Side-chain swaps in a nanobody against a Butyrivibrio DUF5082 protein

The target is a DUF5082 domain-containing protein from Butyrivibrio: MSRRGDIEREIRHNCEKIDDYRSEISDLQEKAEIIKEKERRIRKEVYEPTRSYDITHGDVFRGRLEREVEEYRAEICRRTAMGLGETGKLLSDIQSIIDRIYELIEELEHRNSELEAELCSLEDDY

The starting nanobody, numbered sequentially along its chain, is: DVQLQESGGGLVQAGGSLRLSCAASGSISSFYFKGWWRQAPGKEREFVARINKKGSIYLADSVKGRFTISIDSAENTLALQMNRLKPEDTAVYYCFAPGLFDYWGQGTQVTVSS

Predicted complex (target, then binder):
């Protein structure tokens, strides 16, 4: 009786934790989608154009001004590449967290399977 | 950025066998869960089988003893071996891998005739 009540409470608690973990995964996946879209835009709209920009325009532009503009171009390219690299690391970390949460869900599901079996084995009085 | 593509579906008589494959554009081994779901006409999509990153397998009761799930790391594919097929196994079968996003294949039709 006390053991049956304890088992039933643990099962309910574990189900609630599983639901919470599934919500956390959904939230992380939503944030990953936003991060991935921002990464795509930065790569296509900033990094790639800046990396390929020819400041000479095929001609004349060979003095101090060209050197200063090229230095700005190179710095923008370097900082943007760094940011894209950091974004990739963030996405990789999010993936690792999601994998860990799935592992925790599976452990709780296994525990509940054991508890359900114990409930089935409990006999009525007499 | 990960794409899943099923193959191996078709028409088979009751008692027969089919082997479904799911090819992934990324590493299938990197997903904690990967598996198979199916959807029969007029019914909701239902779970069939899954395998986790540690190799633990879970099968729906309706397919236990008849279906086997496996991963071929060298081919980067997830497989579903379906034996002793019944008419009630008729459905579109989908490959599924939840990860950074929930990835689904396009589905492959399995039809089991009496």
């Amino acid at each position: 009786m006390s053991r049956r009540g304890d088992i039933e409470r643990e099962i309910r608690h574990n189900c609630e934790k599983i639901d919470d973990y599934r919500s956390e995964i959904s939230d992380l996946q939503e944030k990953a989608e936003i991060i991935k879209e921002k990464e795509r835009r930065i790569r296509k709209e900033v990094y790639e154009p800046t990396r390929s920009y020819d400041i000479t325009h095929g001609d004349v532009f060979r003095g101090r001004l060209e050197r200063e503009v090229e230095e700005y171009r190179a710095e923008i390219c370097r900082r943007t590449a760094m940011g894209l690299g950091e974004t990739g690391k963030l996405l990789s970390d999010i993936q690792s967290i999601i994998d860990r949460i799935y592992e925790l869900i599976e452990e709780l599901e296994h525990r509940n399977s054991e508890l359900e079996a114990e409930l089935c084995s409990l006999e009525d009085d007499y | 950025d990960v794409q899943l593509q099923e193959s191996g579906g078709g028409l088979v008589q009751a008692g027969g066998s089919l082997r479904l494959s799911c090819a992934a554009s990324g590493s299938i081994s990197s997903f904690y869960f990967k598996g198979w779901w199916r959807q029969a006409p007029g019914k909701e999509r239902e779970f069939v089988a899954r395998i986790n990153k540690k190799g633990s397998i879970y099968l729906a009761d309706s397919v236990k003893g008849r279906f086997t799930i496996s991963i071929d790391s060298a081919e980067n594919t997830l497989a579903l071996q379906m034996n002793r097929l019944k008419p009630e196994d008729t459905a579109v079968y989908y490959c599924f891998a939840p990860g950074l996003f929930d990835y689904w294949g396009q589905g492959t039709q399995v039809t089991v005739s009496s």

All structures and effects described here are computed predictions, untested at the bench.

Round 1, S30->V + Y32->S in CDR1, is predicted to impair binding. Either residue at position 30 only grazes target D99. Binder Y32 lies against target D99, Y102, E103 and E106, hydrogen-bonding to E106, whereas serine reaches only D99. Losing the ring is the likely cost, although binder K54 also loses its salt bridge to target E103.

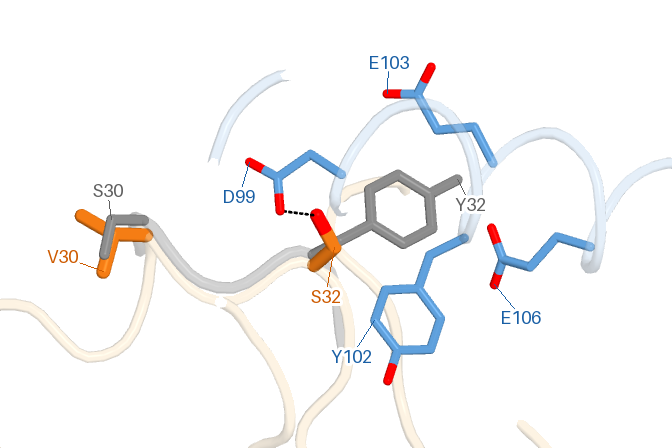
Y32->S + S30->V beside target D99, Y102, E103 and E106, with old side chains gray, new ones orange and target residues blue. These views use one predicted model apiece and draw its polar contacts as dashes; only those that persist from model to model count as bonds in the text.

Round 2, L100->I + D102->E in CDR3, gives a much poorer predicted binder. Binder L100 nestles among target A32, L91, I94 and Q95, and binder D102 hydrogen-bonds to target Q29. The variant cannot be placed reliably. Both swaps conserve chemistry, suggesting that branching or reach matters here.

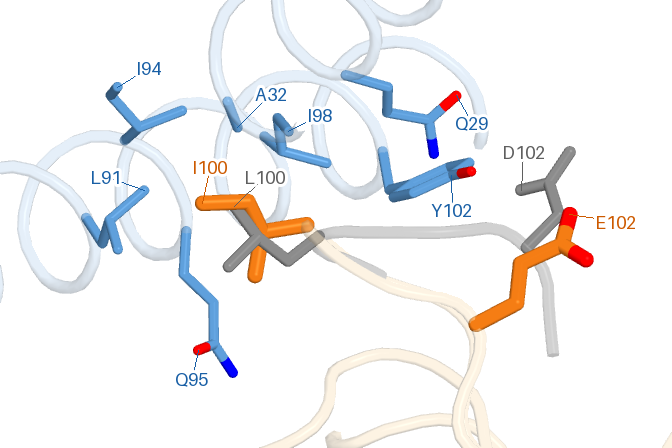
L100->I + D102->E near target Q29, A32, L91, I94 and Q95.

In round 3, Y32->W + F33->H + D102->H is predicted to impair binding severely. It alters both CDR1 rings resting on target Y102 and E106, along with a partner of target Q29. No dependable complex emerges, and the three effects cannot be separated.

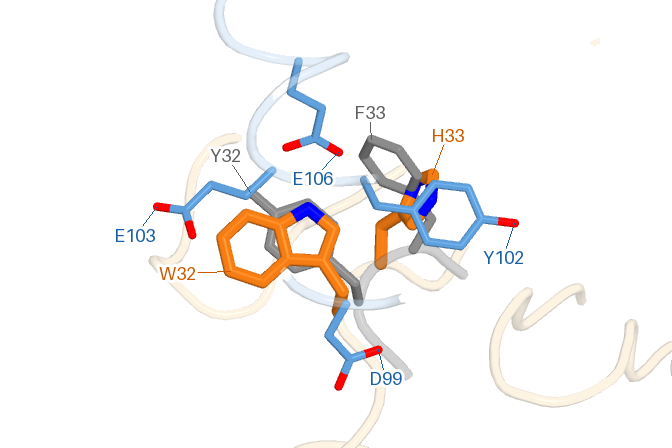
Y32->W + F33->H beside target D99, Y102, E103 and E106.

Round 4, R50->K + K54->Y in CDR2, yields a better predicted binder. The salt bridge from position 50 moves from target E109 to E106, and binder Y58 now also leans on that glutamate. Position 54 trades its salt bridge with target E103 for a glancing contact. Closer engagement of target E106 may outweigh this loss, and both swaps are carried forward.

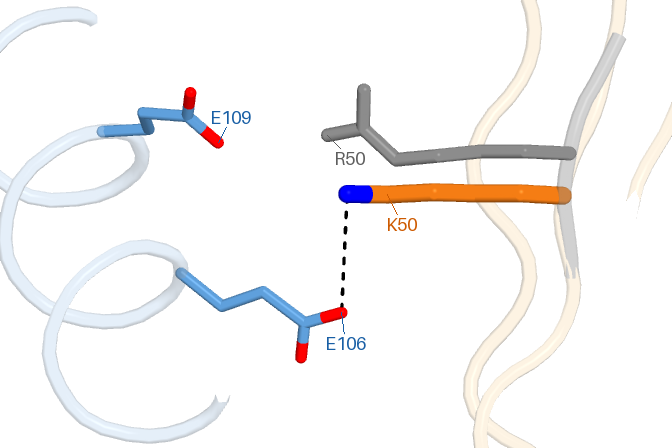
R50->K with target E106 and E109.

With G99->S + L100->G, round 5 is a far poorer predicted binder than the best design so far. The backbones of binder G99 and L100 hydrogen-bond to target Q29 and Q95, respectively. The variant's placement is uncertain, but removing leucine plausibly uncovers a hydrophobic patch, while serine may restrict the loop.

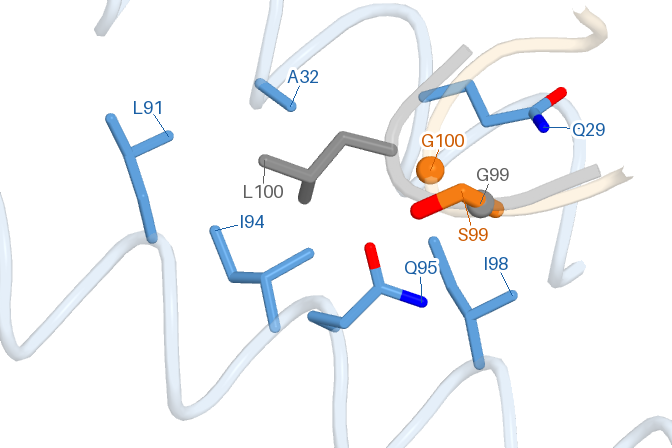
L100->G + G99->S, overlaid on the earlier pose, near target Q29, A32, L91, I94 and Q95.

Round 6, Y32->G + G99->E, is predicted to impair binding sharply. It removes the broadly contacting CDR1 ring and adds a charged side chain where the CDR3 backbone meets target Q29. Either could explain why the model finds no convincing arrangement.

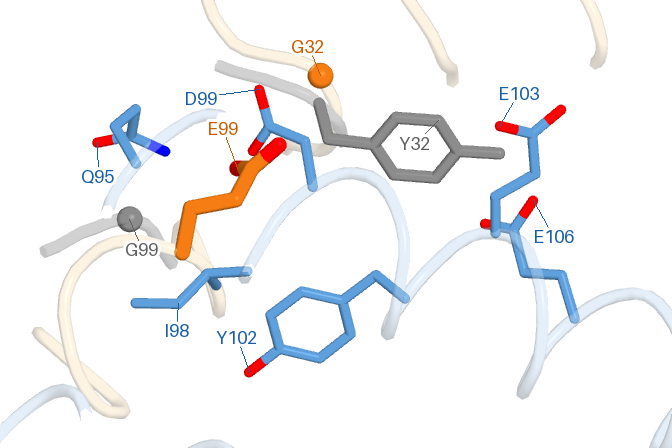
Y32->G + G99->E, overlaid on the earlier pose, near target Q95, D99, Y102 and E106.

Round 7, L100->F + F101->L, produces a much poorer predicted binder. Binder F101 covers target A32, E33 and K36, next to the leucine's patch. Exchanging the two residues leaves no trustworthy pose, so hydrophobicity alone appears insufficient.

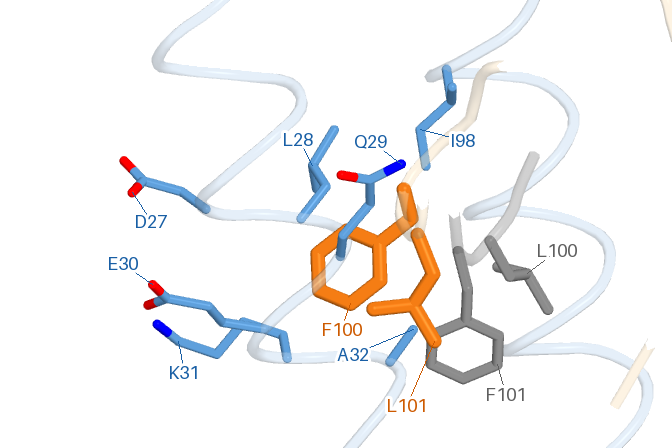
L100->F + F101->L, overlaid on the earlier pose, near target L28, Q29, A32 and I98.

In round 8, Y32->F + F101->R is predicted to improve binding. Binder F32 keeps all four of the tyrosine's neighbours but lacks its hydrogen bond. Binder R101 forms a salt bridge with target E33, despite the nearby positive charge of target K36, which binder L100 now touches. The new charge pair may supply the gain, though neither swap is tested alone. Both are kept.

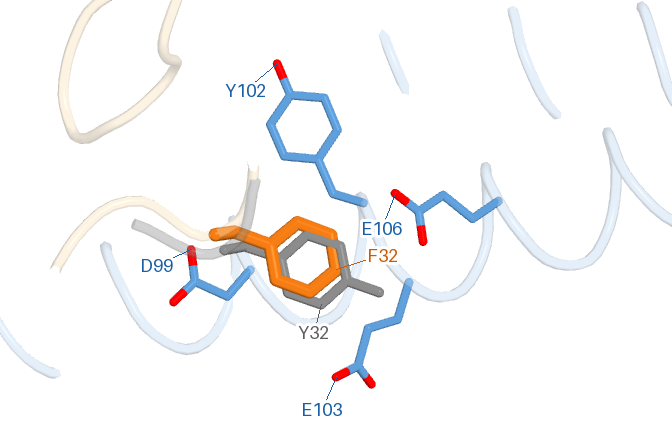
Y32->F among target D99, Y102, E103 and E106.

Round 9, F32->Y + R101->F + D102->N, gives a poorer predicted binder. The two reversions restore the tyrosine's hydrogen bond and the phenylalanine's packing, while binder N102 still bonds to target Q29. The salt bridges to target E33 and E106 disappear, as does binder Y54's packing against target E103, which may explain the decline. The asparagine's own effect is unresolved.

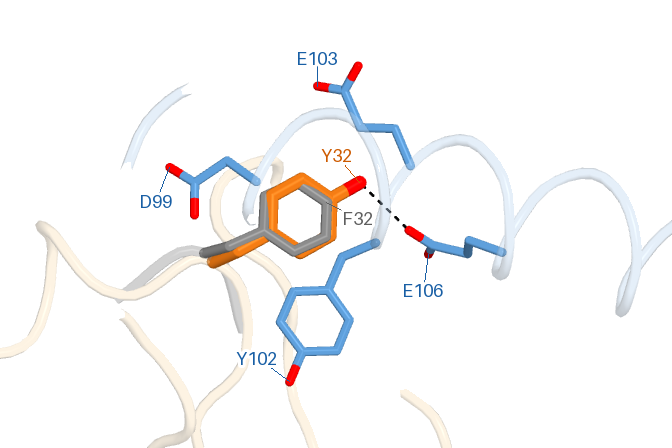
F32->Y among target D99, Y102, E103 and E106.

Round 10, N52->Q + Y54->R, is predicted to impair binding. Glutamine preserves the hydrogen bond to target E106. Binder Y54, which by now rests against target E103 and hydrogen-bonds to it, gives way to a salt-bridging arginine, and binder Y58 loses its packing on target E106. An added charge pair seemingly fails to repay the lost aromatic contacts.

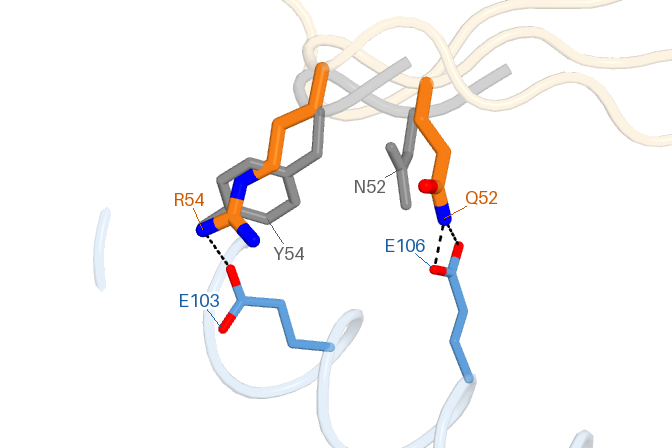
N52->Q + Y54->R with target E103 and E106.

From round 11, F33->K + N52->R, comes a far poorer predicted binder. Long cations replace the ring against target Y102 and the short amide bonded to target E106. Although this helix is acidic, no reliable complex results, perhaps because these side chains fit badly.

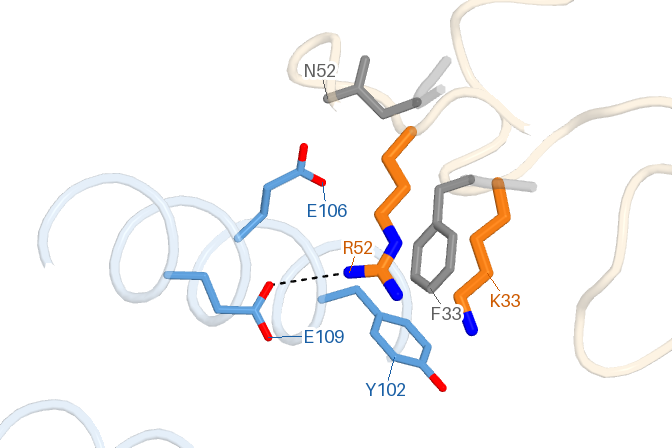
N52->R + F33->K near target Y102, E106 and E109.

Round 12, F32->Y + P98->S + R101->F, is predicted to improve binding. Binder S98 hydrogen-bonds to target Y102, where proline only packed, and binder Y32 and F101 resume their original contacts. Target Q95 takes a backbone hydrogen bond from binder S30 instead of L100, while the salt bridges to target E33 and E106 are lost. Only P98->S separates this variant from the already surpassed round 4 design, so serine earns the credit for that difference. This becomes the best design so far.

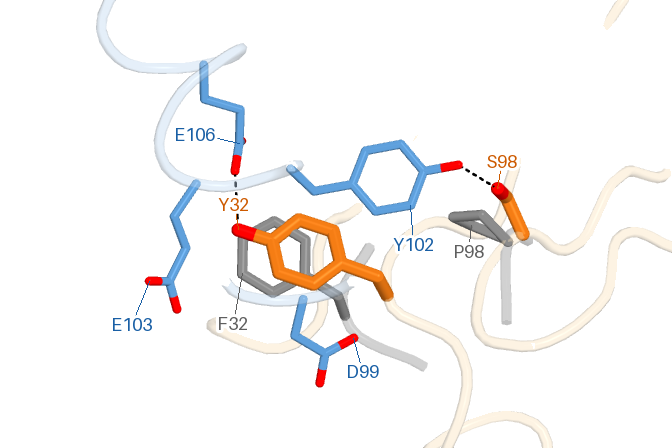
F32->Y + P98->S beside target D99, Y102, E103 and E106.

Round 13, Y32->H + D102->S, makes a much poorer predicted binder. Histidine hydrogen-bonds to target D99 and E106 but no longer packs against target E103 or E106, while serine keeps the bond to target Q29. Polar contacts are even gained elsewhere, so the contacts only partly explain so large a drop.

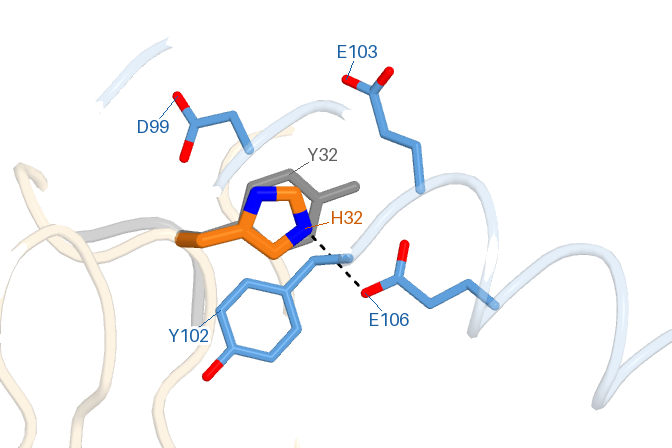
Y32->H among target D99, Y102, E103 and E106.

In round 14, F33->I + Y58->D leaves predicted binding essentially unchanged. Isoleucine still touches target Y102, but both positions let go of target E106, and the aspartate sits near the like charge of target E109. A salt bridge from binder K50 to target E109 and packing of binder S98 against target Y102 may compensate. Neither swap is kept.

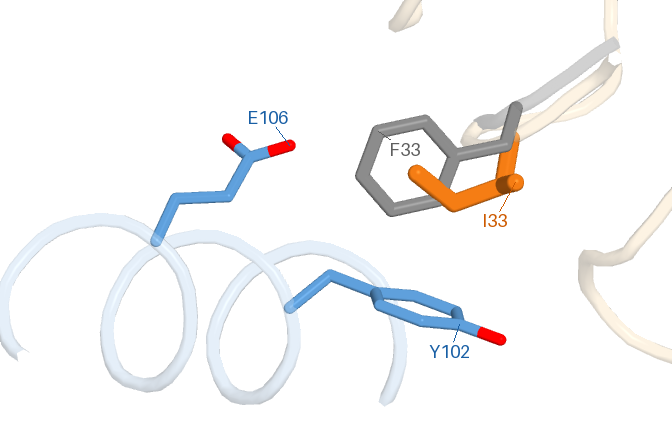
F33->I with target Y102 and E106.

Round 15, F33->L + L100->F, is predicted to impair binding greatly. Position 33 loses its ring against target Y102 and E106, and no credible pose remains. Since an aliphatic residue was tolerated there in round 14, the likelier cause is phenylalanine crowding the leucine's site by target L91 and I94.

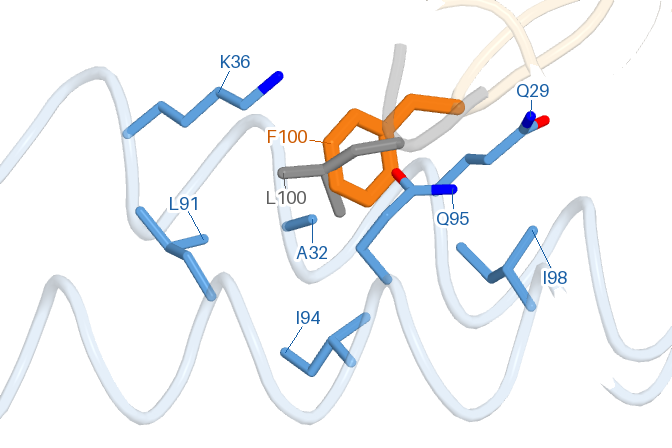
L100->F near target A32, L91, I94 and Q95.

Round 16, Y32->V + S98->L, results in a far poorer predicted binder. Valine is probably too short to span the tyrosine's four neighbours, and leucine's side chain cannot hydrogen-bond to target Y102. The variant's own contacts are too uncertain to read.

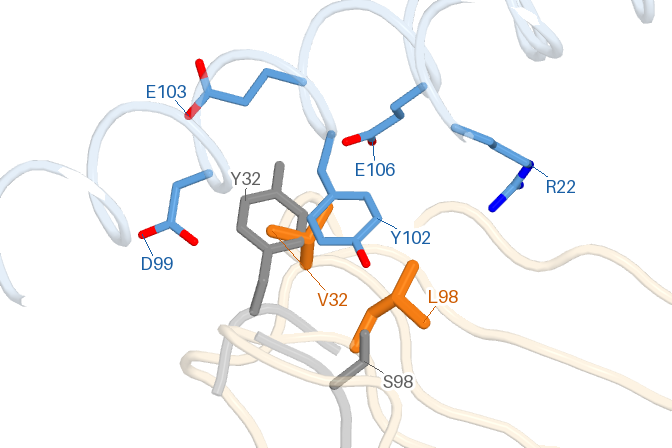
Y32->V + S98->L near target R22, D99, Y102, E103 and E106.

The best design overall comes from round 12. It differs from the start by R50->K + K54->Y + P98->S and is a far better predicted binder: DVQLQESGGGLVQAGGSLRLSCAASGSISSFYFKGWWRQAPGKEREFVAKINKYGSIYLADSVKGRFTISIDSAENTLALQMNRLKPEDTAVYYCFASGLFDYWGQGTQVTVSS

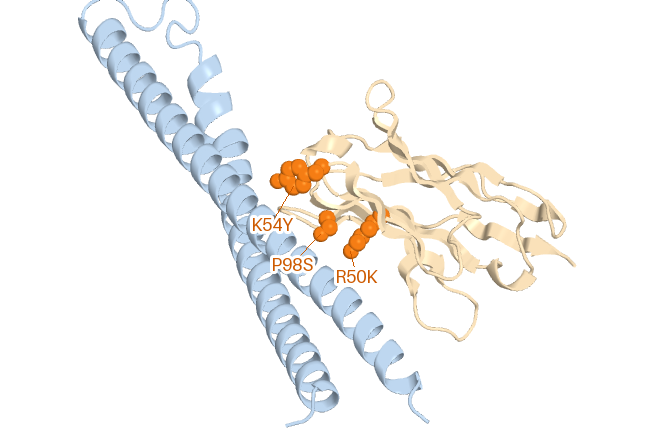
The final complex, with the target pale blue, the binder pale orange and side chains that differ from the start as orange spheres.

Against this target, the predictions favor two anchors. One is a six-membered aromatic ring, tyrosine or phenylalanine, at binder position 32, spanning target D99, Y102, E103 and E106. The other is leucine at binder position 100, against target A32, L91, I94 and Q95. Around them, they favor binder S98 and a hydrophobic residue 33 at target Y102, binder G99 and D102 at target Q29, and phenylalanine or arginine at binder position 101 facing target E33. In CDR2, binder K53 pairs with target D99, while the neutral N52, Y54 and Y58 hydrogen-bond to target E103 or E106.

The predictions disfavor shrinking residue 32, replacing binder G99 or L100 even conservatively, and trading close packing for positive charge along the acidic helix. Because the swaps come in groups, most of these single-position preferences remain inferences.